Antibody Fv variants against ClpS

The target is the bacterial ATP-dependent Clp protease adapter protein ClpS: MAAPLTPAHAADLPGETRTLPAPQAEGSTRLDRPWKVVVWDDPINLMSYVAYVFQRLFGFSAEVANRKMREVHEEGSSVVATEARERAEFFVSRLHAYGLQATLEKVES

The starting Fv, numbered sequentially along each chain: VH: EVQLVQSGAEVKKPGSSVKVSCKASGGTSSGTIVSWVRQAPGQGLEWMGGIILIIGKANYAQKFQGRVTITADESTSTAYMELSSLRSEDTAVYYCARMDPHVDSAKEGSFSWGQGTLVTVSS VL: NFMLTQPHSVSESPGKTVTISCTRSSGKISRGSFYWYQQRPGSAPTTVIYRRNNRASGVPDRFSGSIDSSSNSASLTISGLKTEDEADYYCQSRDGSTGNWVFGGGTKLTVL

Modelled complex:
Amino acid sequence: MAAPLTPAHAADLPGETRTLPAPQAEGSTRLDRPWKVVVWDDPINLMSYVAYVFQRLFGFSAEVANRKMREVHEEGSSVVATEARERAEFFVSRLHAYGLQATLEKVES
Amino acid sequence: EVQLVQSGAEVKKPGSSVKVSCKASGGTSSGTIVSWVRQAPGQGLEWMGGIILIIGKANYAQKFQGRVTITADESTSTAYMELSSLRSEDTAVYYCARMDPHVDSAKEGSFSWGQGTLVTVSS
Amino acid sequence: NFMLTQPHSVSESPGKTVTISCTRSSGKISRGSFYWYQQRPGSAPTTVIYRRNNRASGVPDRFSGSIDSSSNSASLTISGLKTEDEADYYCQSRDGSTGNWVFGGGTKLTVL
């Protein structure tokens, strides 16, 4: 597979390294992970960049990352992870550092 | 709220270049994206290109590919748009627009437009 | 690439409702990547609607957006028209494969 057209790797971000393991597999909604990480569409970002960020942060395959990215573009948002609050907050912060619009929302019990 | 202040109006001769600046204040220092849009007198909005600030990646509308360069200086929170080989048709108001992230799902992130910079190209 | 087509102008009386259309020429209209901007004379644009039907901060609830997939179009609806609504309105979407912004040609709203 050819290298993605995306810019430099996340390791180029000032003062930051990626040290966390990949989030839980999609659809793994447990009581100990009540928080959704939601990515929203915006008027600026390229779809290929969004897919690159999803692979980088969440360890998605290219196929899963592209599916999530298309949900963002076509529907306005996509759930990219379901985690405990602290980890969900970390992912939202990382998504913001990449210039994406992201929020956390509690899964109703 | 992010406030965007652009450089002042310029009068240029055909064949020269112009570099318009867009300085941000009151926003976050990371994760921001800046886009450049122009508007010729009596005309609509036309997208020129944009830059993802944190990684320094720019993309350009095909019409301007080869004539426009979009850059940023992180230390001064300033983005730049340089348009070369100016023609009379490039007479327009040039706007920057910037989006910063927001944590509230009910609201867009901070989305701001600069005040505009009139560039007049005349002989 | 695609085009977004808007009527050149619309007019309506204060207190009434106006709808400004925006039709995508090719490919399916995106329900997520659709925005509306207002530009008053002599001023920079401001965002009115983002992500098809969300109002930007400070925008009155009489402004609303919608998408009609069957006509491949979006609409900005302004109810209870006020003279302060007189402005140019632009729809905008993004070509996800290139990252290009595509603006409609703009619609001049006159409130008589």

Every structure and binding outcome here comes from computation, not from experiment.

1. Q: After heavy-chain K57L, how well is this antibody predicted to bind? A: About as well as before. The CDR-H2 lysine has no stable target contact, and leucine only grazes ClpS I44 and N45, probably burying too little surface to matter. Heavy-chain I52 gains contact with ClpS G99, but the starting design remains the current lead.

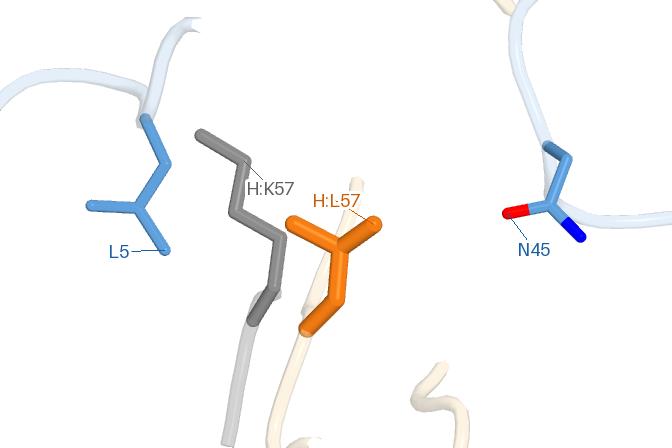
Heavy-chain K57L near ClpS L5 and N45, with the old binder overlaid on the new pose, the old side chain gray, the new one orange and target residues blue. Each close-up shows one of several predicted models, with close polar atoms joined by dashes; the text counts only contacts that most of the models share.

2. Q: Does light-chain Y35M compromise recognition of the target? A: No, predicted recognition is essentially unaffected. The CDR-L1 tyrosine only brushes ClpS D41, D42 and P43, so little seems lost when methionine makes no lasting contact. Heavy-chain P101 picks up ClpS Q101, and the lead is unchanged.

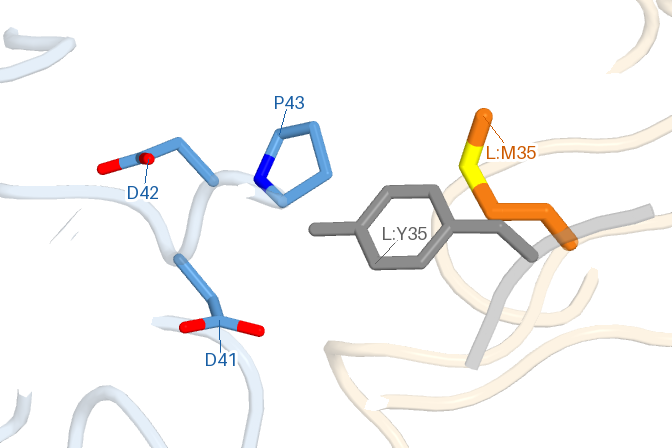
Light-chain Y35M beside ClpS D41, D42 and P43.

3. Q: If light-chain G32N were adopted, would it be worth keeping? A: No, predicted binding declines sharply. The CDR-L1 glycine forms a backbone-to-backbone hydrogen bond with ClpS E74, whereas the asparagine variant cannot be placed reliably. This close approach to a helix may need glycine's small size or flexibility.

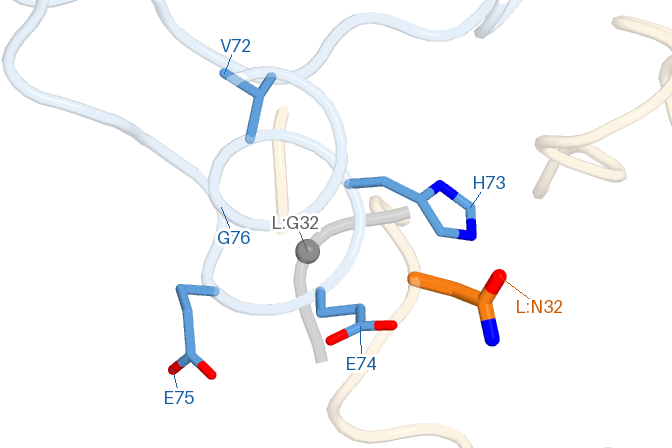
Light-chain G32N with ClpS V72 through G76.

4. Q: Can light-chain T98D be regarded as beneficial for engaging the target? A: No, it is predicted to be inconsequential and is not kept. Threonine and aspartate both skim ClpS L46 from CDR-L3, suggesting a peripheral site that tolerates a charge.

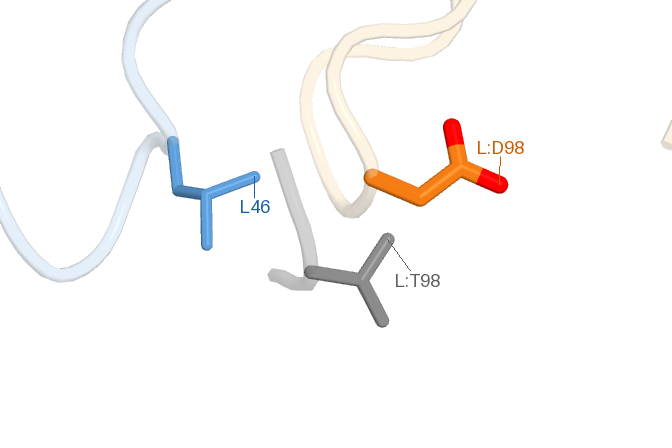
Light-chain T98D next to ClpS L46.

5. Q: With heavy-chain I55M, how well is the antibody expected to bind? A: Much as before, so the lead stands. Both CDR-H2 side chains rest against ClpS Y49, and flexible methionine appears to replace one hydrophobic contact with an equivalent one. Heavy-chain M99 also gains contact with ClpS D42.

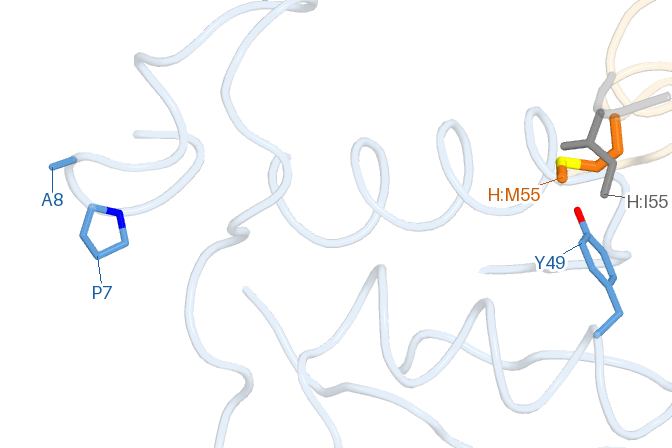
Heavy-chain I55M with ClpS P7, A8 and Y49.

6. Q: Does light-chain G32R compromise recognition of ClpS? A: Yes, predicted recognition suffers, and the mutation is dropped. Glycine's backbone bonds to that of ClpS E74, but arginine yields no dependable binding arrangement. Since asparagine also fares poorly, the difficulty may be fitting a side chain here at all.

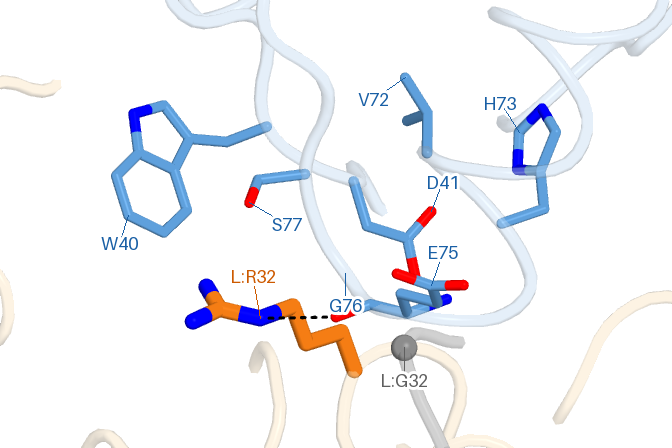
Light-chain G32R among ClpS W40, D41, H73 and E75.

7. Q: Would light-chain R94I be worth keeping for binding purposes? A: No, modelled binding falls steeply. The CDR-L3 arginine forms a salt bridge with ClpS D41, hydrogen-bonds to the target backbone at D42 and N45, and lies against its P43 and I44. The isoleucine variant has no trustworthy pose, probably because a short, nonpolar side chain can supply neither the charge nor the hydrogen bonds.

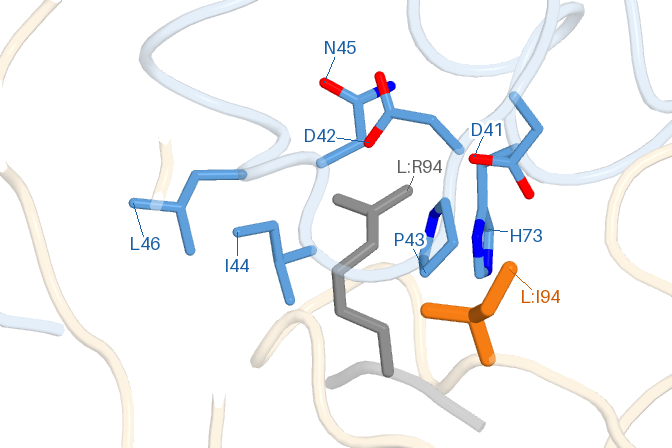
Light-chain R94I with ClpS D41 through L46, and H73.

8. Q: Can light-chain S97H be considered beneficial for target engagement? A: No, it makes little computed difference and is left out. Serine and histidine each make only glancing contact with ClpS M47, so the larger ring apparently finds nothing more to hold from this CDR-L3 position.

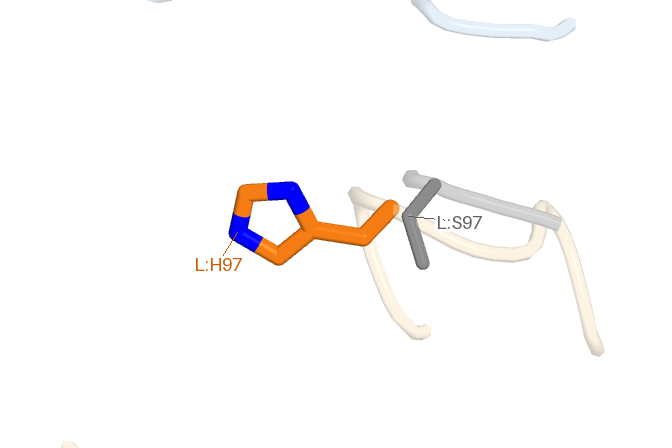
Light-chain S97H, with no ClpS residue near enough to draw.

9. Q: After heavy-chain P101F, how well is this antibody predicted to bind? A: Better than before, and this variant becomes the current lead. The CDR-H3 proline contacts ClpS H96, while phenylalanine extends across ClpS H96, G99, L100 and Q101. Its broad ring plausibly covers more of this junction between helix and loop. Heavy-chain I52, I55 and V103 also gain contacts with ClpS G99, Y98 and L104, respectively.

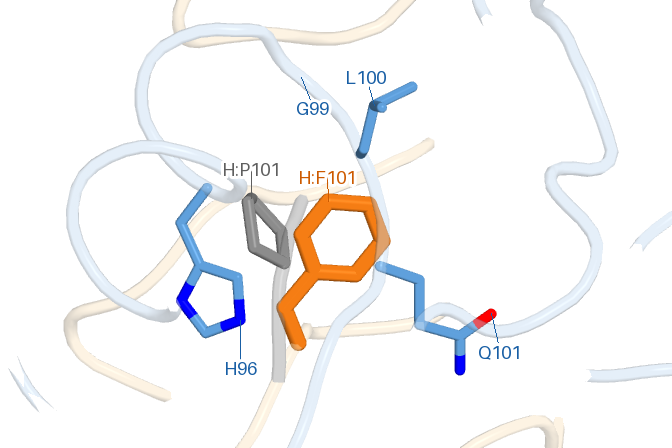
Heavy-chain P101F with ClpS H96, G99, L100 and Q101.

10. Q: Does heavy-chain F101Y compromise recognition of the target? A: No, modelled recognition is about the same. Tyrosine retains ClpS H96, L100 and Q101 but not G99, and heavy-chain V103 loses ClpS L104. The shared aromatic ring seems to be what matters, and the lead keeps phenylalanine.

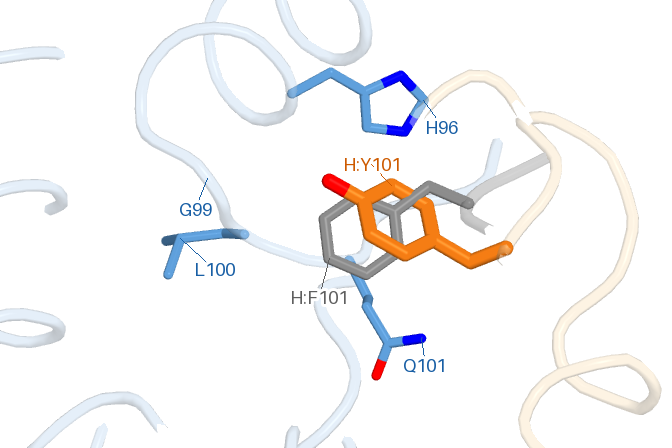
Heavy-chain F101Y with ClpS H96, G99, L100 and Q101.

11. Q: If heavy-chain I55Y were adopted, would it be worth keeping? A: No, predicted binding declines. In the current lead, isoleucine sits against ClpS Y98. Tyrosine instead meets ClpS L5 and Y49, hydrogen-bonding to the latter, while heavy-chain V103 loses ClpS L104. The rigid ring may fit less comfortably than isoleucine or methionine, though the contacts alone do not explain the decline.

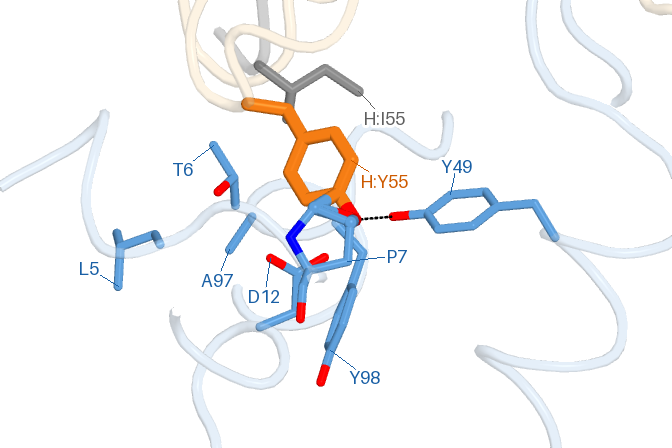
Heavy-chain I55Y among ClpS L5, Y49, A97 and Y98.

12. Q: Can light-chain R51L be regarded as beneficial for engaging ClpS? A: No, its predicted effect is negligible, so arginine stays. This CDR-L2 position trades packing against ClpS W40 for D42, while heavy-chain I52 and I55 lose ClpS G99 and Y98. A positive charge appears dispensable here.

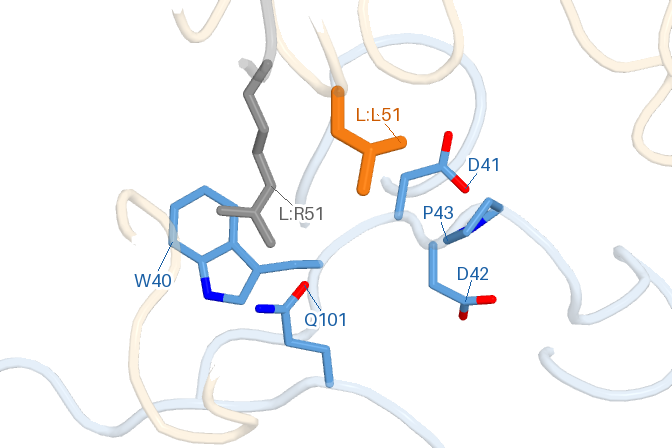
Light-chain R51L with ClpS W40 through P43, and Q101.

13. Q: With heavy-chain E108S, how well is the antibody expected to bind? A: Better, and the mutation joins heavy-chain P101F in the current lead. The CDR-H3 glutamate hydrogen-bonds to ClpS Q101 and presses against both it and ClpS T103, whereas serine scarcely reaches either. Heavy-chain I33 and S105 gain ClpS D42 and W40, respectively, although heavy-chain V103 loses ClpS L104. The reduced direct contact does not explain the gain, but a small, neutral residue may let the neighbouring loops settle.

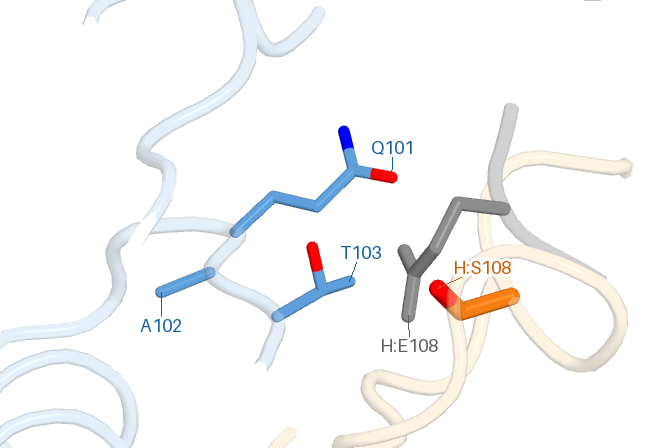
Heavy-chain E108S beside ClpS Q101, A102 and T103.

14. Q: Does light-chain W101V compromise recognition of the target? A: No, predicted recognition improves, and the mutation is kept. Valine preserves the CDR-L3 tryptophan's packing against ClpS P43 but gives up its hydrogen bond to that residue's backbone. Heavy-chain I54 now meets ClpS A97, and heavy-chain S108 hydrogen-bonds to ClpS Q101. Meanwhile, heavy-chain I33 and light-chain R94 lose packing with ClpS P43 and D42, respectively. Removing bulk may allow the heavy chain to seat more favorably.

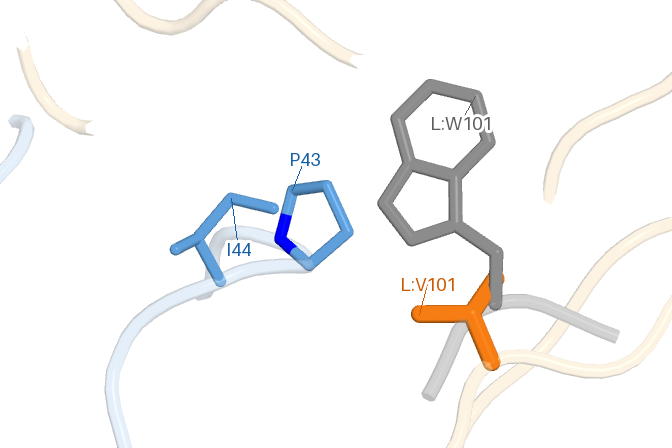
Light-chain W101V beside ClpS P43 and I44.

The best design overall combines heavy-chain P101F and E108S with light-chain W101V. It has a confidently modelled interface and is predicted to bind far better than the start: VH: EVQLVQSGAEVKKPGSSVKVSCKASGGTSSGTIVSWVRQAPGQGLEWMGGIILIIGKANYAQKFQGRVTITADESTSTAYMELSSLRSEDTAVYYCARMDFHVDSAKSGSFSWGQGTLVTVSS VL: NFMLTQPHSVSESPGKTVTISCTRSSGKISRGSFYWYQQRPGSAPTTVIYRRNNRASGVPDRFSGSIDSSSNSASLTISGLKTEDEADYYCQSRDGSTGNVVFGGGTKLTVL

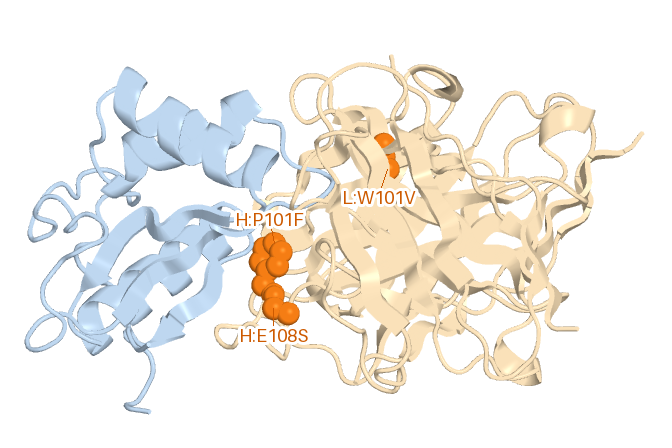
The final complex, with ClpS pale blue, the antibody pale orange and the side chains changed from the start as orange spheres.

Against ClpS, the predictions favor arginine at light-chain 94, supplying charge and hydrogen bonds to the target's D41–N45 loop, and glycine at light-chain 32, near the helix bearing ClpS E74. In the final model, light-chain S30, R31 and G96 add hydrogen bonds to the target backbone, though no round varies them.

They also favor an aromatic ring at heavy-chain 101 against ClpS H96, L100 and Q101, and a nonaromatic hydrophobic residue at heavy-chain 55. Smaller side chains are preferred at two sites: serine at heavy-chain 108 beside ClpS Q101, and valine at light-chain 101 against ClpS P43. The models argue against asparagine or arginine at light-chain 32, isoleucine at light-chain 94 and tyrosine at heavy-chain 55, and against choosing a bulky residue merely because it offers a hydrogen bond.